# Designing a minibinder against a DUF5640 domain-containing protein

Our target is a DUF5640 domain-containing protein: MKQFYLLAIVATLITACDGLKAIPSEKKSYIGTWQGEYMAITITSDAKINYKYKKDTVSKTIQAPIFEFIGNDFKVSVSGLNTVFVVSKVPYFEDGVWKMVIDDQLVIRKNALYL

We start from this 82-residue minibinder: QSSNYPITIRINIFDSGGGPIILPLTPEQLEELAEEVERKTGLKRKKPPYKNNPADFLVDYLKKLIEKKGYKDYEIEEIITQ

Predicted structure:
Amino acid sequence: MKQFYLLAIVATLITACDGLKAIPSEKKSYIGTWQGEYMAITITSDAKINYKYKKDTVSKTIQAPIFEFIGNDFKVSVSGLNTVFVVSKVPYFEDGVWKMVIDDQLVIRKNALYL
Amino acid sequence: QSSNYPITIRINIFDSGGGPIILPLTPEQLEELAEEVERKTGLKRKKPPYKNNPADFLVDYLKKLIEKKGYKDYEIEEIITQ
């Protein structure tokens, strides 16, 4: 009985507490550095973000691992504090560049070599 | 997880003559502050444009409070890091 509870707890911790270790294959188009008018976000293949925002008098910085994807959206988590990034238009190719709509902003994927 | 202060809110009101206000917060302290703001003001979190993040809610409130007091030259920084 005690061993079953311990195994159940360990299994739950392994399964439930793991965030993403890598961007899922169906979300690989999200990877990159994206620039909009008020924000920039870098999404890495190991499922981490570096987000910066500046508009008017307010600036924001979020550096966090992605915990999960929720449909097209994704949740980042720091010590139980969650932030959901809403992706209303998934990455698409238009006019020679990759674009998406995230956090209600149109962002363009930057190419470090040609920018 | 971290025992640090993963949230920092930094406020500079340049036309107040005061120095910076730096609030290093735990997630629990941040939640308590957001709840207090809700109780005192009647404002509610968890609706657009909020990203289900109590720090964004507090920053929006602080911006309104600073402007209501007549200050125009200020900055608010919200920093969440692991």

Every structure and every effect on binding that follows comes from computation, with nothing measured at the bench.

## E75D/E78Q

Our first mutant, E75D/E78Q, is predicted to bind much more weakly than the starting design, which remains the parent. Both swaps sit on the binder's third strand, which pairs with a target strand. Like the glutamate before it, Gln78 makes backbone hydrogen bonds to the target's Ser59 and Thr61 and rests against Lys60. Position 75 still only grazes the target's Thr57. Removing a negative charge beside Lys60 may hurt, but we cannot separate the swaps.

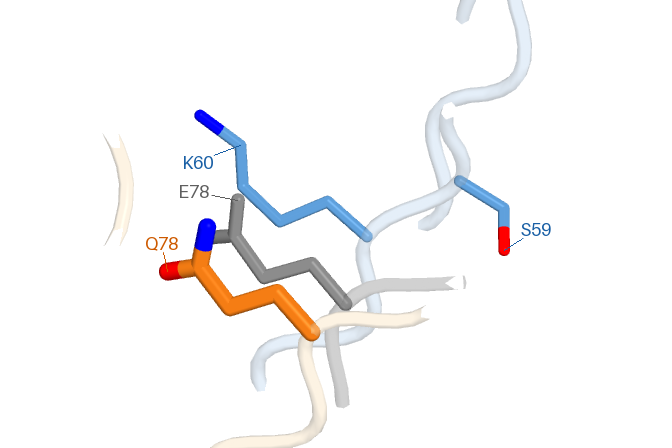
E78Q beside the target's Ser59 and Lys60, with the old side chain gray, the new one orange and target residues blue. Only one of the repeated predictions is pictured each time, with dashes for its possible hydrogen bonds; a bond that most other predictions lack is treated as absent in the text.

## V59L/I80M

With V59L/I80M, predicted affinity is far lower, so we keep the parent. Leu59, in the binder's second helix, retains the contact with the target's Val58 and adds Lys60. On the third strand, Met80 meets the same hydrophobic patch as isoleucine: the target's Ile62, Val78 and Leu81. With these contacts preserved, the loss is hard to explain, though flexible methionine may suit a strand less well than branched isoleucine.

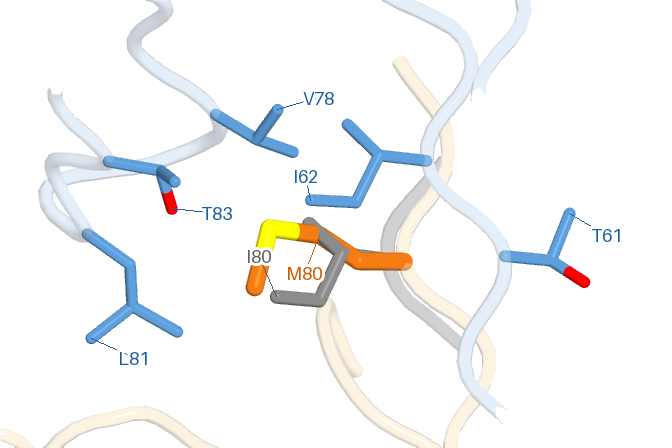
I80M among the target's Thr61, Ile62, Val78, Leu81 and Thr83.

## E28K/E78Y

Next comes E28K/E78Y, which is predicted to bind more tightly. Position 28, in the binder's first helix, has no lasting target contact with either side chain. Tyr78 keeps the strand pairing and lies across both Lys60 and Ile62 of the target, while the binder's Glu77 and Ile79 settle against Ser59 and Thr61. A broad ring covering greasy surface is the likelier explanation, although the swaps arrive together. This mutant becomes the parent.

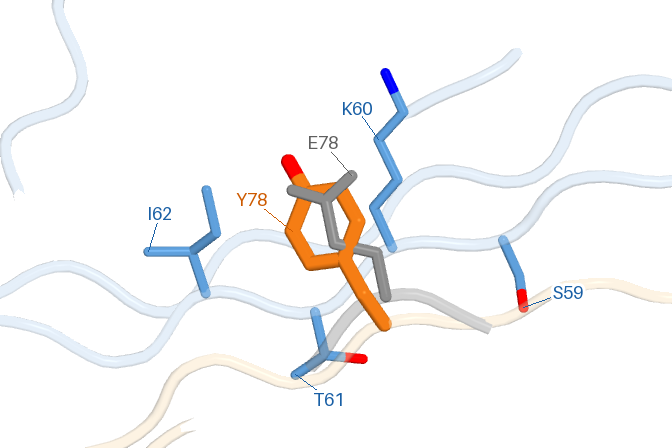
E78Y with the target's Ser59, Lys60, Thr61 and Ile62.

## N53S/Q82A

N53S/Q82A has lower predicted affinity, and we set it aside. In a binder loop, Asn53 hydrogen-bonds to the target's Thr83, whereas the shorter serine merely brushes Asn82. At the binder's tail, Ala82 keeps the backbone bond to the target's Gln63 and touches Ala64 and Val78, but the neighbouring Thr81 loses its hydrogen bond to Gln63. The missing polar contacts may outweigh the new packing.

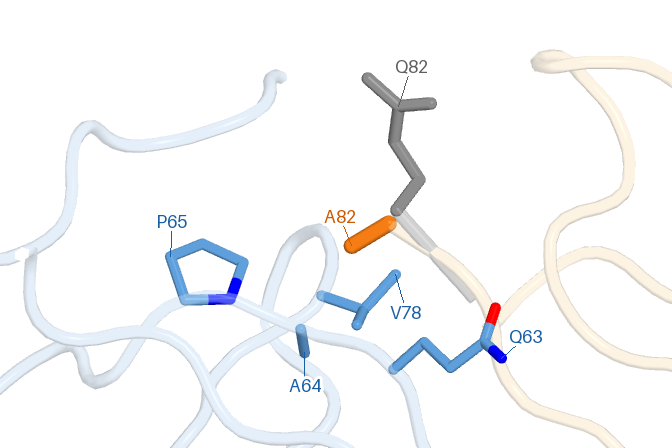
Q82A near the target's Gln63, Ala64, Pro65 and Val78, with the old binder overlaid on the new pose.

## Y78H

Now a single swap, Y78H, and the mutant is predicted to bind much more weakly. Histidine preserves the backbone pairing and the contact with the target's Lys60, but it loses Ile62. We can infer that a smaller, more polar ring covers this surface poorly. Tyr78 stays.

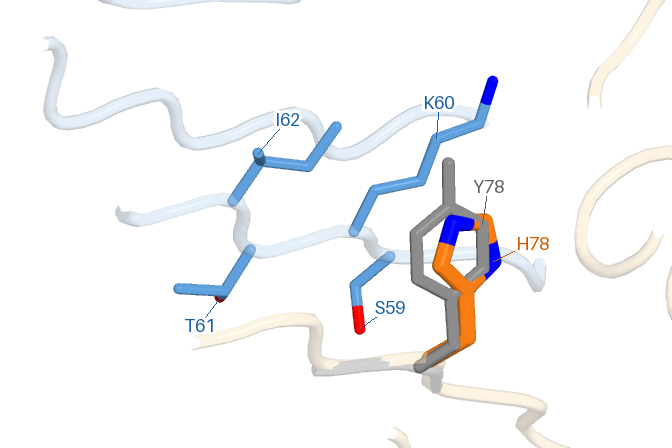
Y78H beside the target's Ser59, Lys60, Thr61 and Ile62.

## Y74R

For Y74R, predicted affinity drops sharply. The parent's Tyr74, early in the third strand, leans on the target's Thr57 and hydrogen-bonds to it. The arginine mutant cannot be placed reliably on the target, so we have no new contacts to read. A flexible, charged chain may be a poor substitute for a ring here, and we discard it.

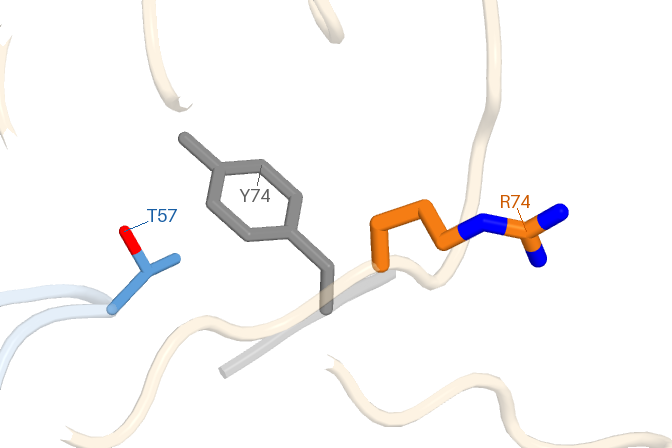
Y74R near the target's Thr57, with the mutant overlaid on the earlier design's pose.

## Y74F

At the same position, Y74F is predicted to bind more tightly. Phenylalanine gives up the hydrogen bond to the target's Thr57 but keeps its ring against that residue. Elsewhere, the binder's Lys51 and Lys63 gain packing with the target's Asp103 and Val58, respectively. The ring seems to be what matters, and the hydroxyl may not repay the cost of shedding water. We carry Phe74 forward.

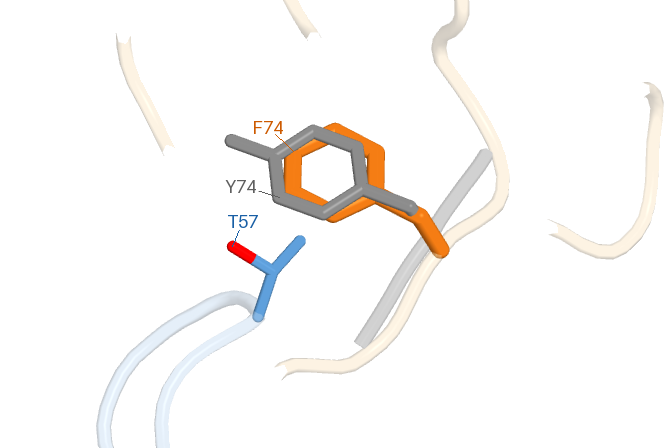
Y74F next to the target's Thr57.

## I7M/V59W

I7M/V59W gives a far lower predicted affinity and is dropped. In the parent, Ile7 on the first strand touches the target's Leu81, and Val59 touches the target's Val58. The mutant has no trustworthy bound arrangement. Tryptophan might overcrowd a space that fits valine, but methionine could also be responsible.

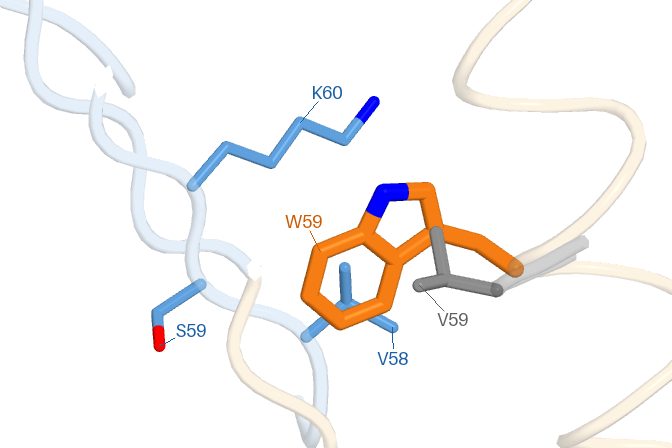
V59W near the target's Val58, Ser59 and Lys60, with the mutant overlaid on the earlier design's pose.

## S2H/F14Y

With S2H/F14Y, predicted affinity is essentially unchanged. Both positions lie in binder loops and make no persistent contact with the target before or after, which probably explains the indifference. The parent stays as it is.

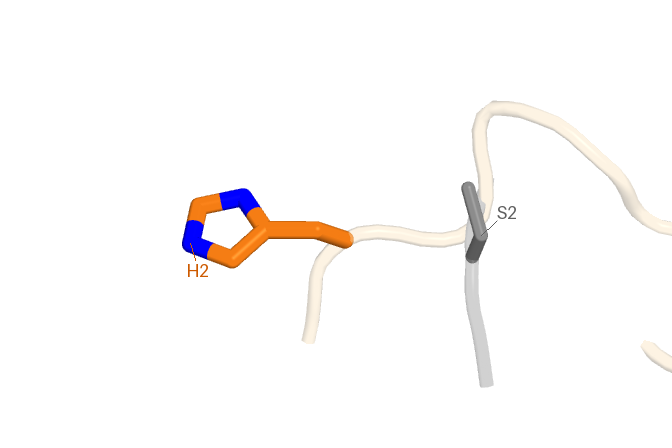
S2H, with no target residue close enough to be drawn.

## E77P/I80V

The E77P/I80V mutant is predicted to bind far more weakly. In the parent, Glu77 lies against the target's Ser59, and Ile80 fills the hydrophobic patch. Again, the modelled complex is too uncertain to interpret. Proline lacks a backbone NH and tends to disrupt strands, while valine offers less greasy surface, so either could contribute. We keep neither.

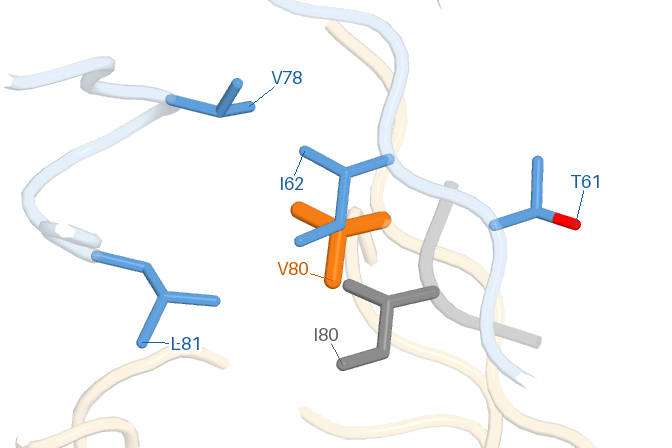
I80V with the target's Thr61, Ile62, Val78 and Leu81.

## N53V/I80L

Predicted affinity is also much lower for N53V/I80L, which we leave behind. Valine cannot make the side-chain hydrogen bond that Asn53 offers the target's Thr83, and it finds no stable replacement contact. Leu80 keeps the strand pairing and touches the target's Ile62 and Val78, but lets go of Leu81. Both losses are plausible causes.

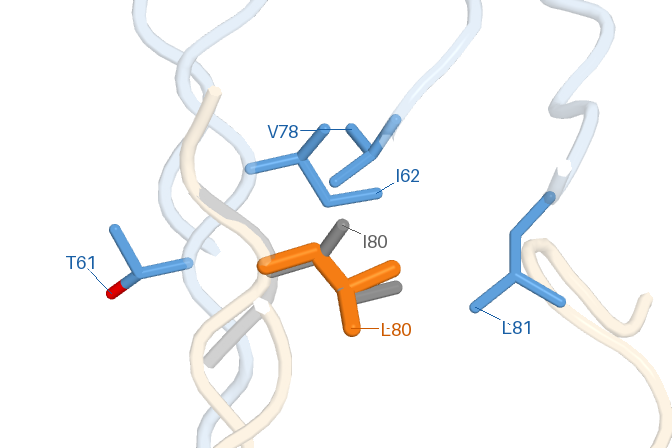
I80L beside the target's Thr61, Ile62, Val78 and Leu81.

## Y78V

On its own, Y78V is predicted to bind much more weakly, so tyrosine remains. Valine is comfortable in strands, and the backbone bonds to the target's Ser59 and Thr61 survive. Yet its side chain reaches neither Lys60 nor Ile62. Notice what this suggests: being hydrophobic is not enough here without the size to span that surface.

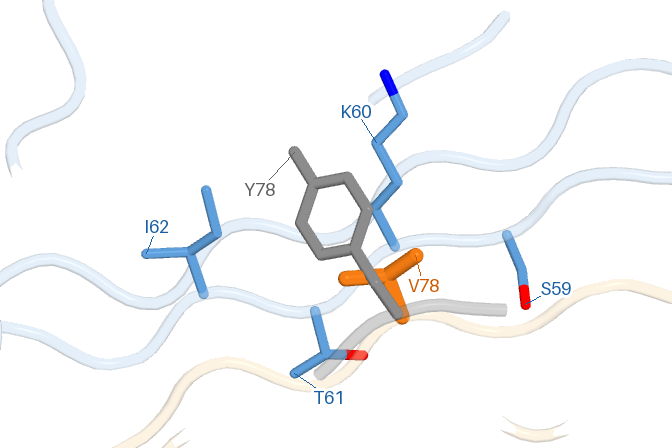
Y78V alongside the target's Ser59, Lys60, Thr61 and Ile62.

## D56E/F74Y

For D56E/F74Y, we see far lower predicted affinity and retain the parent. In the second helix, Glu56 preserves aspartate's salt bridge to the target's Lys60 and adds packing against it. Tyr74 restores the hydrogen bond to the target's Thr57. We have already seen tyrosine trail phenylalanine there, so that reversal probably explains some of the loss. The glutamate's share is unknown.

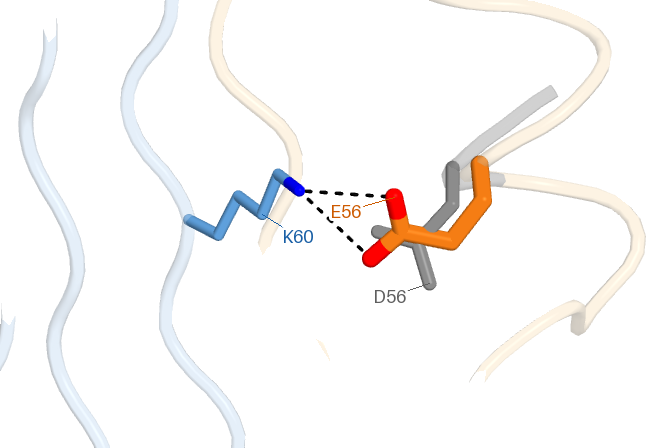
D56E next to the target's Lys60.

## Y50G/E77N

Y50G/E77N is predicted to bind much more weakly and goes no further. The binder's loop residue Tyr50 only skims the target's Val86 and Asp104, and glycine skims Val84 instead. Asn77 touches the target's Ser59, as glutamate does. These small differences explain little. Glycine could loosen the loop, which would fit the binder's Lys51 losing its packing with the target's Asp103.

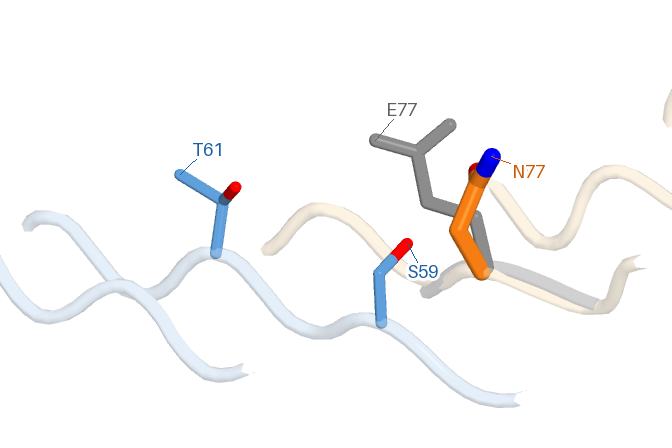
E77N near the target's Ser59 and Thr61.

## L30F/F74L

When we try L30F/F74L, predicted affinity falls a long way, and the parent stands. Phe30, in the first helix, contacts the target's Leu81 as leucine does, but the binder's nearby Pro27 loses its hold on that residue. Leu74 hardly reaches the target's Thr57. Crowding at one site or a missing ring at the other could be the cause, despite a new backbone bond from the binder's Asn52 to the target's Val84.

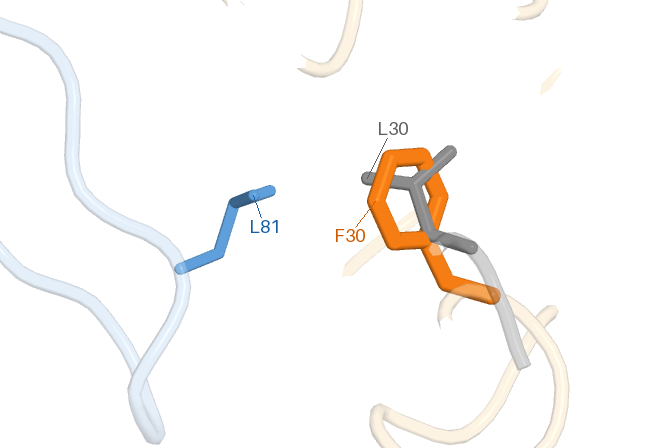
L30F beside the target's Leu81.

## P27H/E75Y

P27H/E75Y is predicted to bind more weakly, so it is not kept. In the first helix, Pro27 nestles against the target's Ser79 and Leu81; histidine hydrogen-bonds to the Ser79 backbone and touches Gly80 and Leu81. Tyr75 gains packing and a hydrogen bond with the target's Ser59. However, the binder's Gln82 loses its backbone bond to the target's Gln63. Perhaps the new contacts come at the expense of strand pairing.

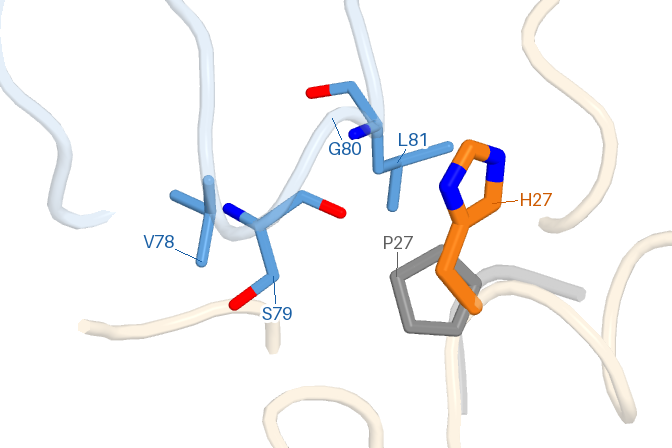
P27H with the target's Val78, Ser79, Gly80 and Leu81.

## P54M/T81H

With P54M/T81H, predicted affinity is lower, and we stay with the parent. Pro54, in the second helix, sits against the target's Leu81, but methionine makes only glancing contact, and the binder's Pro27 also slips off it. On the third strand, His81 engages the target's Gln63 more fully than threonine does. That gain may be too small to offset uncovering Leu81.

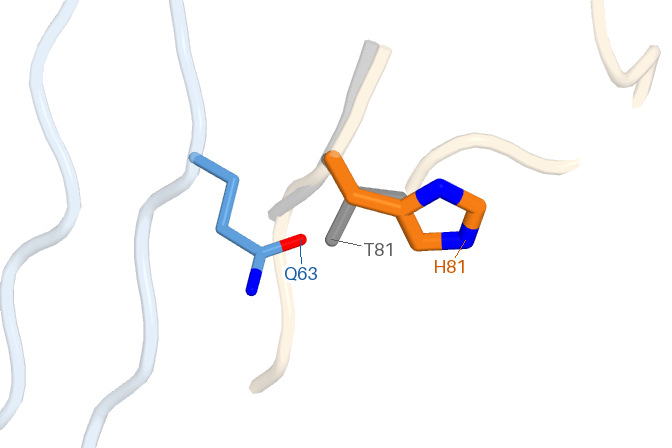
T81H next to the target's Gln63.

## Y78M/I80L

The Y78M/I80L mutant is predicted to bind more weakly and is passed over. Met78 still spans the target's Lys60 and Ile62, and this time Leu80 touches the whole hydrophobic patch. The binder's Pro27 and Glu77 lose their packing, while other contacts appear, so there is no clear culprit. The loss is milder than with histidine or valine at 78, consistent with reach to Ile62 being useful.

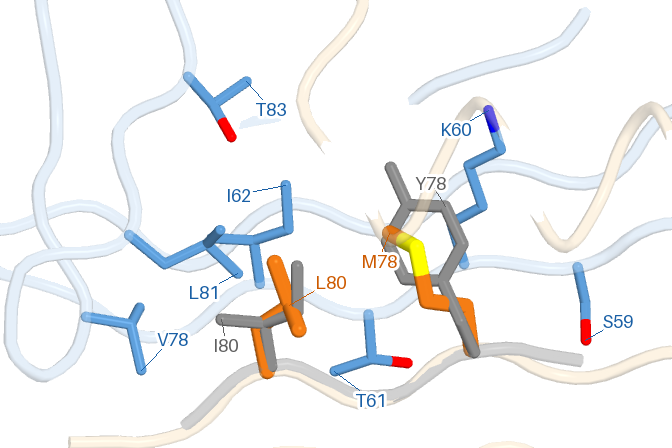
Y78M and I80L among the target's Ser59, Lys60, Thr61, Ile62, Val78, Leu81 and Thr83.

## T8I/K51F

T8I/K51F has higher predicted affinity and becomes the parent. Position 8, on the first strand, has no sustained target contact either way. In its loop, the binder's Lys51 touches the target's Thr83, Val84, Phe85 and Asp103, but also sits near the like-charged Lys60. Phe51 keeps none of these contacts. Instead, the binder's Pro48 meets Val84, and its Pro49 meets Val86 and Asp103. A reseated loop with less repulsion may explain the gain, though neither swap is tested alone.

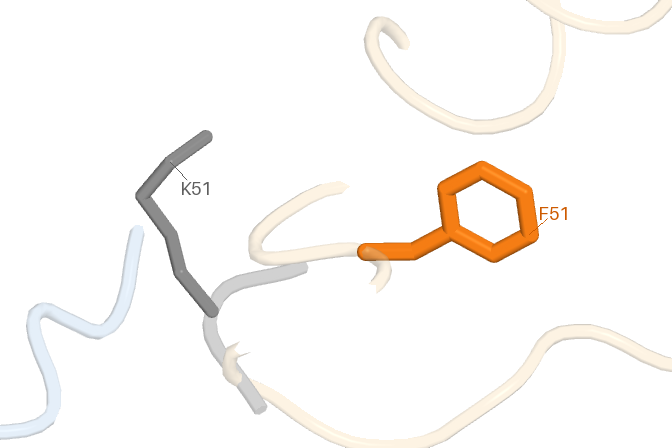
K51F, with the old binder overlaid on the new pose and no target residue close enough to be drawn.

## The final design

That mutant is our best overall. It carries T8I/E28K/K51F/Y74F/E78Y, has a confidently modelled interface, and is predicted to bind far more tightly than the starting design.

Here is its sequence: QSSNYPIIIRINIFDSGGGPIILPLTPKQLEELAEEVERKTGLKRKKPPYFNNPADFLVDYLKKLIEKKGYKDFEIEYIITQ

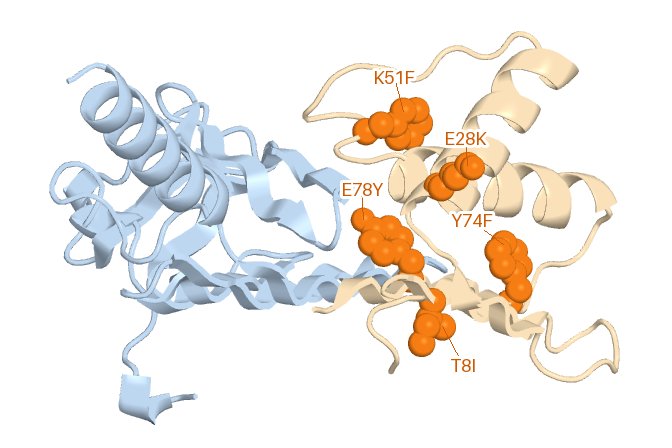
The whole final complex, with the target pale blue, the binder pale orange and side chains that differ from the start as orange spheres.

## What this target wants

The predictions favor a binder strand whose residues 76, 78, 80 and 82 pair with the target's backbone from Thr57 to Gln63. The clearest side-chain preferences are phenylalanine at 74, against the target's Thr57, and tyrosine at 78, across Lys60 and Ile62.

They also favor keeping the target's hydrophobic surface covered: Ile80 on Ile62, Val78 and Leu81; Ile7, Pro27, Leu30 and Pro54 around Leu81; and Val59 on Val58. The binder's Asn53 and Asp56 supply polar partners for the target's Thr83 and Lys60, while its Pro48, Pro49 and Asn52 settle around Val84, Val86 and Asp103. These preferences are less certain, since those positions change only in paired swaps or not at all.

Avoid arginine at binder position 74 and small side chains at 78, and be wary of proline in the pairing strand or extra bulk at 30 and 59. In these predictions, a well-fitted ring can be worth more than an added hydrogen bond.